# Editing an antibody Fv against a response regulatory domain

The target is a response regulatory domain-containing protein from Hyphomicrobiales, possibly just one domain of it. The site is a mostly helical surface with nearby loops, where aromatic and aliphatic side chains lie beside charged ones.

Target sequence: MNIQSILVVDDDENDQFICEYTIRKYDPSIRILKAFDGSEALDILHRETPDAIILDINMPVMNGFEFLDRYAEEFEVHAPVVAMLTSSHLGKDRERAMQYSFVKSYFEKPLQADHLRIMAELLDE

Starting Fv: VH: QVQLQQSGAELAKPGASVNLSCKASGYISEYIFMHWVKQRPGQGLEWIGYINPSINLISYNQQFKDKATLTADKSSSTAYMQLSRLTYEDSSVYYCARGDLSLFSDNEGMGVWGTGTTVTVSS VL: DVLMTQIPLSLPVSLGDQASISCRSSQNLDEGKGDVDLEWYLQKPGQSPKLLIYKASNRYSGVPDRFSGSGSGTDFTLKISRVEAEDLGVYYCFQNDLFSSTFGSGTKLEIK

In silico complex, binder last:
């Protein structure tokens, strides 16, 4: 029922702040990990497995889709919930993201409390 | 101790614009939300919006998004509100109020308020 | 957007009475396990508003302990255990949200 840890993957410092603020307001006991591109996210995931990942698509160095490919190929155990959080309105981006078995949701920015509730419900499944 | 100094009273004609300012004095934390609030004579409080220049975040009450424009100058610790296309309904007292937010401390509401700026729209 | 409705609009009291003011939101404000950012303000005649309560139940610095806030979900209450003359004025609830915030309609606390 309870999310205990979230990795937020987003290159935008303002979006990272909004996510952290929203997560702390929702449940201040959640441990927040931050990555500013897909490569940094992979480095963190080699050390830890969070309950959820919030992932942006458009990032420099390694974008969200490049991250998803590497995460699928290189990891045997995945976070139970990966949620996309992006400003992309392209239907093909949604379709592509949802083809990964561990991607459970596709949300539009900004992160909201409702998004976190949905992720917590998905964690129970 | 933080105090908020608001600009003086404005007298304007319908259709004009006015610029209001709110200068913070004392210690300023990194994550400051400067709110603007309208009060018509004898009426309640209406939240206009806020600006936080540290994170480039601005939020407007939907009813004011085409009326008010919020800006800030971090170097002078001053927030600004422009009211455009003034009508008689814009005659009000306008307050600024400061809310502090730290990612690692409790949020306390708008603990510091200015004394208000009266705007009178008259032909 | 969230609509905040206050009841009553006017509350006549005698000094020393207990007063209770209600605030109802159109949406559930308890959508997580964290604190609810619901605040109470007092505006005395001719003055700027002053913060009384934040996070539904926490008294702001310098606020007398005769003021208490409570509630969750959609229903919130401000209580004054013994009304004093300095407590007269208009009370507003305020829903504080990063993306949209709203004042309640106000409750005037006045002498009978």
């Amino acid at each position: 029922m309870n999310i205990q840890s979230i990795l937020v993957v987003d290159d935008d410092e303002n979006d990272q702040f909004i996510c952290e603020y929203t997560i702390r307001k929702y449940d201040p006991s959640i441990r927040i990990l931050k990555a500013f591109d897909g490569s940094e996210a992979l480095d963190i995931l080699h050390r830890e497995t969070p309950d959820a990942i919030i992932l942006d698509i458009n990032m420099p160095v390694m974008n969200g889709f490049e991250f998803l490919d590497r995460y699928a190929e290189e990891f045997e155990v995945h976070a139970p919930v990966v949620a996309m959080l992006t400003s992309s309105h392209l239907g093909k981006d949604r379709e592509r993201a949802m083809q990964y078995s561990f991607v459970k949701s596709y949300f539009e920015k900004p992160l909201q409390a409702d998004h976190l509730r949905i992720m917590a419900e998905l964690l129970d499944e | 101790q933080v105090q908020l100094q608001q600009s003086g009273a404005e007298l304007a004609k319908p259709g004009a614009s006015v610029n209001l300012s709110c200068k913070a004095s004392g210690y300023i934390s990194e994550y400051i939300f400067m709110h603007w609030v309208k009060q018509r004579p004898g009426q309640g409080l209406e939240w206009i919006g806020y600006i936080n220049p540290s994170i480039n975040l601005i939020s407007y009450n939907q009813q004011f998004k085409d009326k008010a424009t919020l800006t800030a100058d971090k170097s002078s610790s001053t927030a600004y509100m422009q009211l455009s296309r003034l009508t008689y309904e814009d005659s009000s007292v306008y307050y600024c109020a400061r809310g502090d937010l730290s990612l690692f401390s409790d949020n306390e509401g708008m603990g510091v308020w200015g004394t208000g700026t009266t705007v009178t729209v008259s032909s | 957007d969230v609509l905040m409705t206050q009841i009553p609009l006017s509350l006549p009291v005698s000094l020393g009475d207990q007063a209770s003011i209600s605030c109802r939101s159109s949406q559930n404000l308890d959508e997580g396990k964290g604190d609810v950012d619901l605040e109470w303000y007092l505006q005395k005649p001719g003055q700027s508003p002053k913060l009384l309560i934040y996070k539904a139940s926490n008294r702001y610095s310098g606020v007398p302990d005769r003021f208490s806030g409570s509630g969750s979900g959609t229903d919130f209450t401000l209580k004054i255990s013994r009304v004093e003359a300095e407590d007269l004025g208009v009370y507003y609830c305020f829903q504080n949200d990063l993306f949209s915030s709203t004042f309640g309609s106000g409750t005037k606390l006045e002498i009978k």

HC and LC mark the binder's heavy and light chains, each numbered sequentially; residues without a chain label belong to the target. All structures and binding effects described here are computed, not measured.

## HC Ile58→Thr / HC Glu108→Asp

The first trial edits CDR-H2 and CDR-H3 at positions with no steady target contact. Predicted binding is stronger, and the variant becomes the incumbent, the design on which further edits are made. Neither the more polar threonine nor the shorter aspartate engages the target, so contacts do not explain the gain.

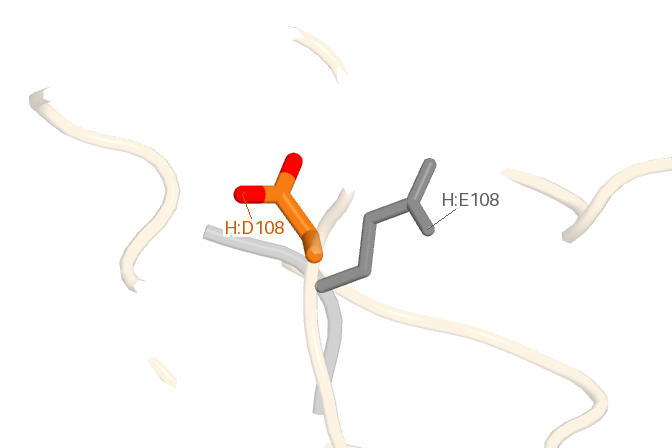
HC Glu108→Asp, with no target residue near enough to draw; close-ups show old side chains in gray, new ones in orange and target residues in blue. Only one of the repeated predictions is pictured each time, with dashes for its possible hydrogen bonds; only those that persist from model to model count as bonds in the text.

## HC Leu101→Met / LC Lys33→Asn / LC Ser101→Ala

HC Leu101 in CDR-H3 rests against Phe17 and Tyr21. LC Lys33 in CDR-L1 touches Asp27 and hydrogen-bonds to Asn2 and the Tyr26 backbone, while LC Ser101 has no steady partner. The variant is predicted to bind far more weakly and is dropped. It cannot be placed reliably on the target; flexible methionine may fit the aromatic rings less well than leucine.

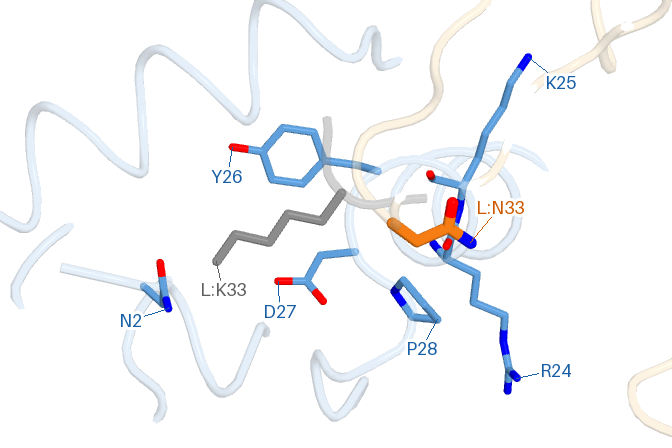
LC Lys33→Asn, overlaid on the earlier complex near Asn2, Tyr26 and Asp27.

## LC Lys33→Ser / LC Asp37→Trp

Both edits remove CDR-L1 charges. LC Lys33 lies against Asp27, and LC Asp37 forms a salt bridge with Lys25 and a hydrogen bond to Tyr21. The modelled interaction gets much weaker, so the incumbent stays. New contacts are uncertain, but replacing a partner of Lys25 with a bulky neutral ring is a plausible cause.

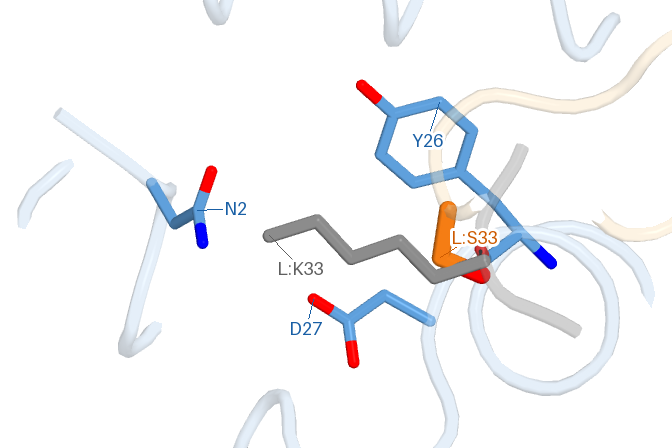
LC Lys33→Ser beside Asn2, Tyr26 and Asp27.

## HC Leu103→Asn / LC Leu98→Gln

Polar amides replace HC Leu103, which leans on Arg24, and LC Leu98 of CDR-L3, which covers Ile18 and Tyr21. Predicted binding is far weaker, and neither edit is kept. No dependable complex emerges; amides probably compensate poorly for the lost nonpolar contact.

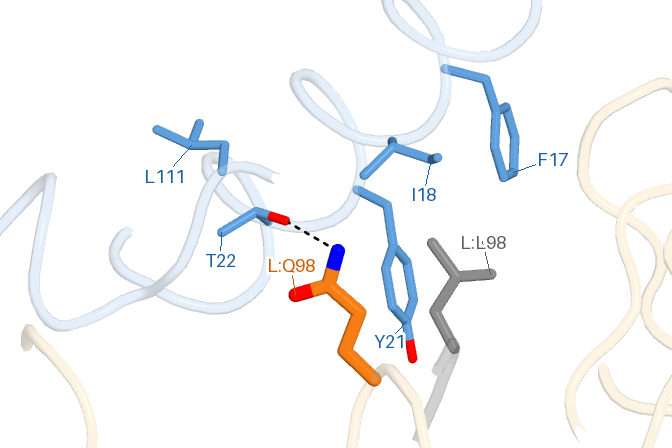
LC Leu98→Gln near Phe17, Ile18 and Tyr21.

## HC Leu101→Gly / HC Leu103→Ile / LC Phe99→Leu

HC Leu101 meets Phe17 and Tyr21, HC Leu103 meets Arg24, and LC Phe99 in CDR-L3 sits against Ile18 and Pro110. The incumbent stands, as this combination is predicted to bind much more weakly. Its placement is unresolved, though removing a side chain and shrinking a ring could leave hydrophobic surface uncovered.

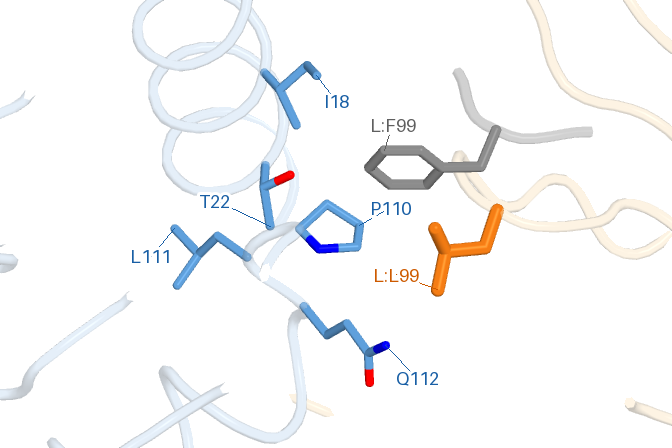
LC Phe99→Leu near Ile18, Thr22 and Pro110.

## HC Phe104→Lys / LC Gly32→Tyr / LC Leu98→Glu

HC Phe104 in CDR-H3 contacts Phe17 and Arg24, LC Gly32 grazes Tyr26 and Arg117, and LC Leu98 lies on Ile18 and Tyr21. The modelled interaction gets far weaker and the edits are discarded. Without a trustworthy structure, the cost of burying charges against nonpolar residues is only a likely explanation.

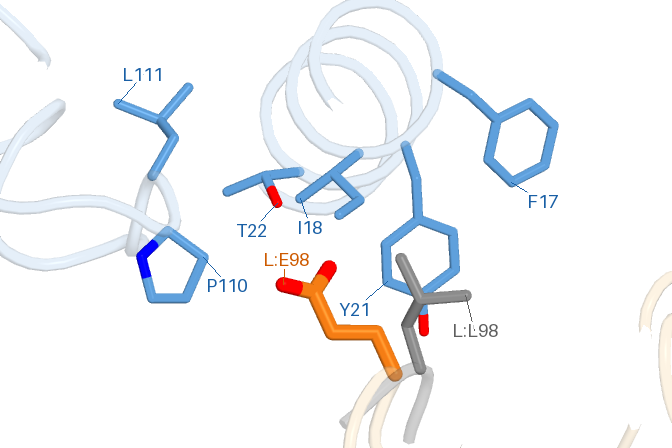
LC Leu98→Glu, overlaid on the earlier complex near Phe17, Ile18 and Tyr21.

## HC Leu103→Phe / LC Glu31→Arg / LC Phe99→Asp

LC Glu31 in CDR-L1 touches Ala113 and pairs with Arg117, although it also lies near the like-charged Asp114. HC Leu103 contacts Arg24, and LC Phe99 contacts Ile18 and Pro110. Predicted binding is much weaker, leaving the incumbent in place. The new arrangement is uncertain: arginine may repel Arg117, and aspartate probably suits Ile18 and Pro110 poorly.

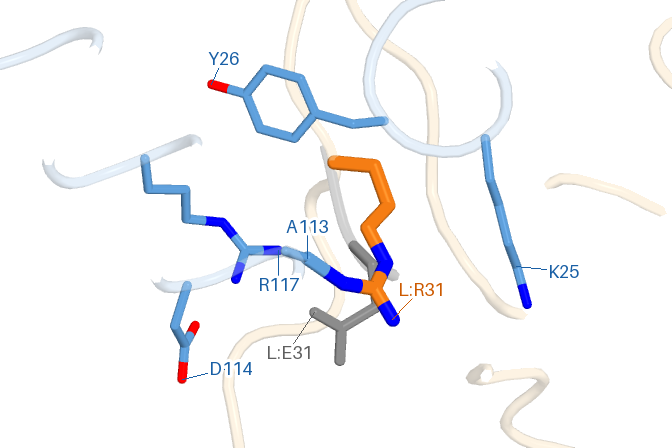
LC Glu31→Arg near Ala113, Asp114 and Arg117.

## LC Lys33→Leu / LC Gly34→Phe

Hydrophobic residues replace neighbours that hydrogen-bond backbone to backbone with the target, LC Lys33 with Tyr26 and LC Gly34 with Lys25 and Tyr26. Predicted binding is about the same, and the incumbent is retained.

The binder shifts. LC Leu33 reaches Pro110 and the Ala113 backbone, LC Phe34 lies on Tyr21, Thr22 and Lys25, and HC Tyr31 gains a hydrogen bond to Glu20. However, LC Asp97 loses its salt bridge with Lys25, LC Asp37 loses its bond to Tyr21, and HC Glu30 approaches the like-charged Glu20. Gains and losses appear to cancel.

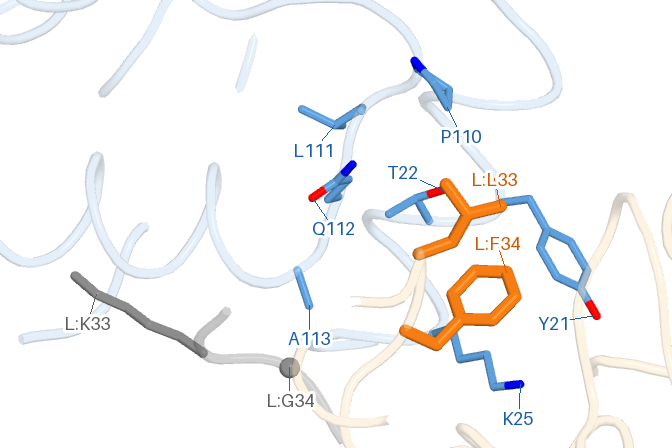
LC Lys33→Leu / LC Gly34→Phe near Tyr21, Lys25, Pro110 and Ala113, with the old binder overlaid on the new complex.

## HC Gly99→Gln / LC Gly34→Ala / LC Asn96→Leu

HC Gly99 in CDR-H3 has no steady contact, LC Gly34 bonds to the backbone of Lys25 and Tyr26, and LC Asn96 in CDR-L3 brushes Lys25. The variant is predicted to bind more tightly and becomes the incumbent.

LC Ala34 keeps the Lys25 backbone bond and adds contact with Pro28, LC Leu96 skims Tyr21, and HC Gln99 remains unengaged. Elsewhere, HC Tyr31 hydrogen-bonds to Glu20 and HC Asp108 pairs with Lys25. Contacts lapse between HC Leu57 and Phe17, LC Glu31 and Ala113, and the LC Lys33 and Tyr26 backbones. The added methyl and new polar pairings may outweigh these losses, but no single edit can be credited.

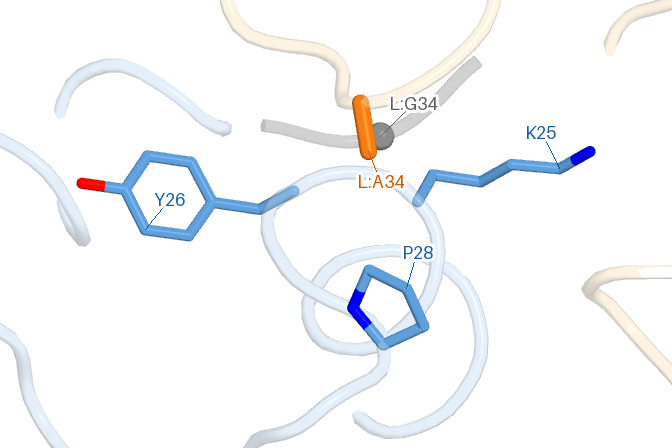
LC Gly34→Ala beside Lys25, Tyr26 and Pro28.

## HC Leu57→Phe / HC Phe104→Glu / LC Asp30→Glu

HC Leu57 in CDR-H2 touches Asn14, HC Phe104 now rests on Tyr21 and Arg24, and LC Asp30 has no steady partner. The modelled interaction gets weaker, so the edits are not kept. HC Phe57 spans Asn14, Phe17 and Ile18, but neither glutamate engages the target, and HC Tyr31 leaves Phe17. Losing the CDR-H3 ring may cost more than the new ring supplies.

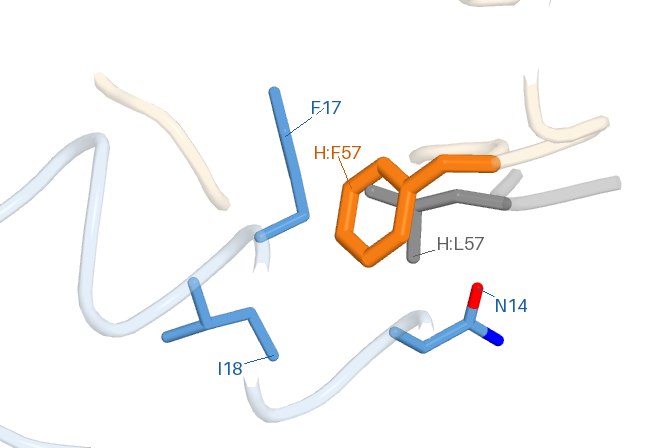
HC Leu57→Phe with Asn14, Phe17 and Ile18.

## HC Thr58→Ile / HC Leu101→Gly / LC Phe99→Leu

HC Thr58 makes no steady contact, whereas HC Leu101 meets Tyr21 and LC Phe99 meets Ile18 and Pro110. Predicted binding is far weaker, and the incumbent holds. No reliable complex is obtained. The glycine and leucine edits recur from an earlier loss, suggesting that one or both remove important packing.

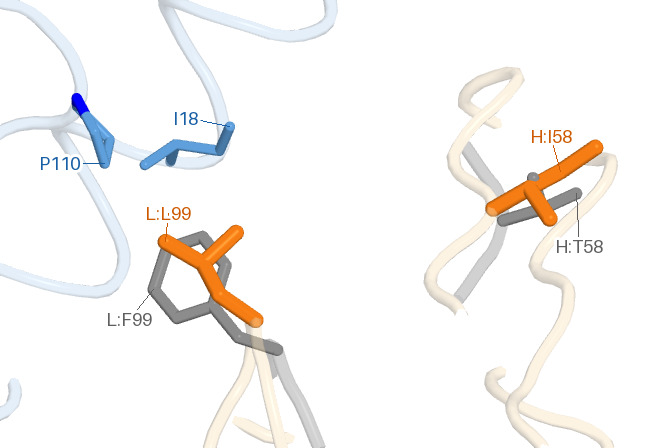
LC Phe99→Leu / HC Thr58→Ile, with Ile18 and Pro110 drawn.

## HC Tyr31→His / LC Lys33→Met / LC Ala34→Tyr

HC Tyr31 in CDR-H1 lies against Phe17 and hydrogen-bonds to Glu20. LC Lys33 only grazes Lys25 and Tyr26, while LC Ala34 meets Pro28 and the Lys25 backbone. This variant is predicted to bind far more weakly and is set aside.

LC Met33 contacts Lys25, Tyr26 and Ala113, and LC Tyr34 retains alanine's contacts while adding a Tyr26 backbone bond. HC His31, however, disengages, and HC Asp108 loses its salt bridge. Histidine may be too short to reach Glu20.

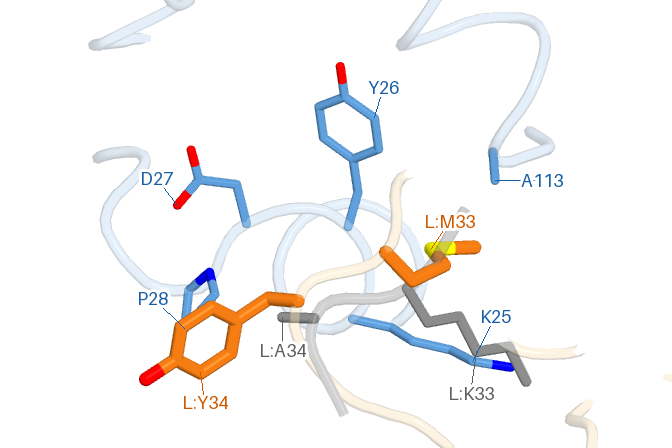
LC Ala34→Tyr / LC Lys33→Met near Lys25, Tyr26, Pro28 and Ala113.

## HC Ile55→Gln / HC Leu101→Trp / LC Leu98→Tyr

HC Ile55 in CDR-H2 touches Glu13 and Phe17, HC Leu101 touches Tyr21, and LC Leu98 nestles among Phe17, Ile18 and Tyr21. The modelled interaction gets much weaker, and nothing is carried forward. The geometry is uncertain, but large rings may crowd spaces that fit leucine.

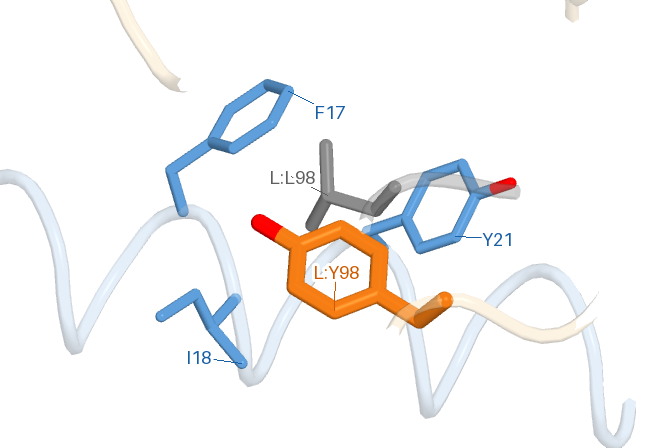
LC Leu98→Tyr among Phe17, Ile18 and Tyr21.

## HC Phe33→Leu / HC Thr58→Ile / HC Asp108→Tyr

HC Phe33 in CDR-H1 contacts Phe17, HC Thr58 has no steady partner, and HC Asp108 forms a salt bridge with Lys25. Predicted binding is stronger, making this the incumbent.

HC Leu33 still contacts Phe17, while HC Ile58 and HC Tyr108 make no steady contact. HC Ile55 gains Asn14 and HC Leu57 regains Phe17 as HC Tyr31 leaves that ring. The smaller leucine may let CDR-H2 settle closer, offsetting the lost salt bridge, although the edits' effects cannot be separated.

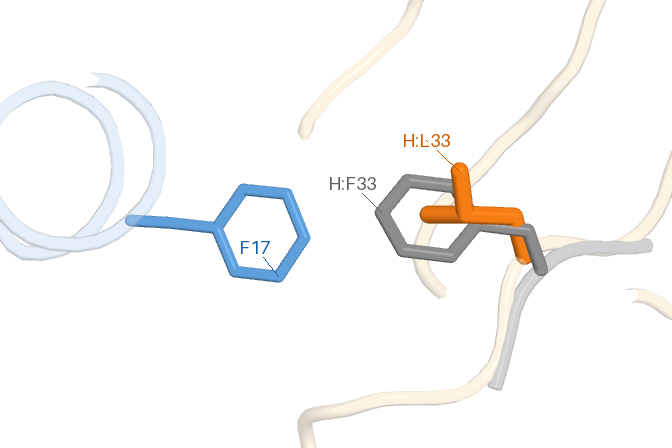
HC Phe33→Leu beside Phe17.

## The resulting design and the target's preferences

The last incumbent is the best overall and is predicted to bind far more tightly than the start. It carries HC Phe33→Leu / HC Gly99→Gln / HC Glu108→Tyr / LC Gly34→Ala / LC Asn96→Leu, with HC Ile58 restored.

Final Fv: VH: QVQLQQSGAELAKPGASVNLSCKASGYISEYILMHWVKQRPGQGLEWIGYINPSINLISYNQQFKDKATLTADKSSSTAYMQLSRLTYEDSSVYYCARQDLSLFSDNYGMGVWGTGTTVTVSS VL: DVLMTQIPLSLPVSLGDQASISCRSSQNLDEGKADVDLEWYLQKPGQSPKLLIYKASNRYSGVPDRFSGSGSGTDFTLKISRVEAEDLGVYYCFQLDLFSSTFGSGTKLEIK

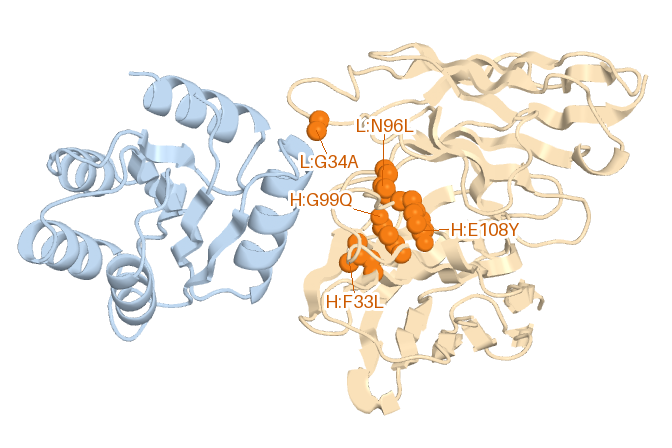
The final complex, with the target pale blue, the binder pale orange and side chains that differ from the start as orange spheres.

The predictions favor hydrophobic cover over Phe17, Ile18, Tyr21 and Pro110, supplied by aliphatic HC Leu33, HC Ile55, HC Leu57, HC Leu101 and LC Leu98 and aromatic LC Phe99. Around this patch they favor the HC Phe104 ring against Arg24, a hydrogen bond from HC Tyr31 to Glu20, and acidic LC Asp37 and polar HC Asn107 at Lys25. Small LC Ala34 accommodates backbone bonds to Lys25 and Tyr26 while touching Pro28.

They disfavor combinations that put polar or charged side chains on the hydrophobic patch, greatly resize HC Leu101 or LC Leu98, or remove LC Asp37 or the rings of HC Tyr31, HC Phe104 and LC Phe99. Because every trial combines edits, these preferences for individual positions remain inferences.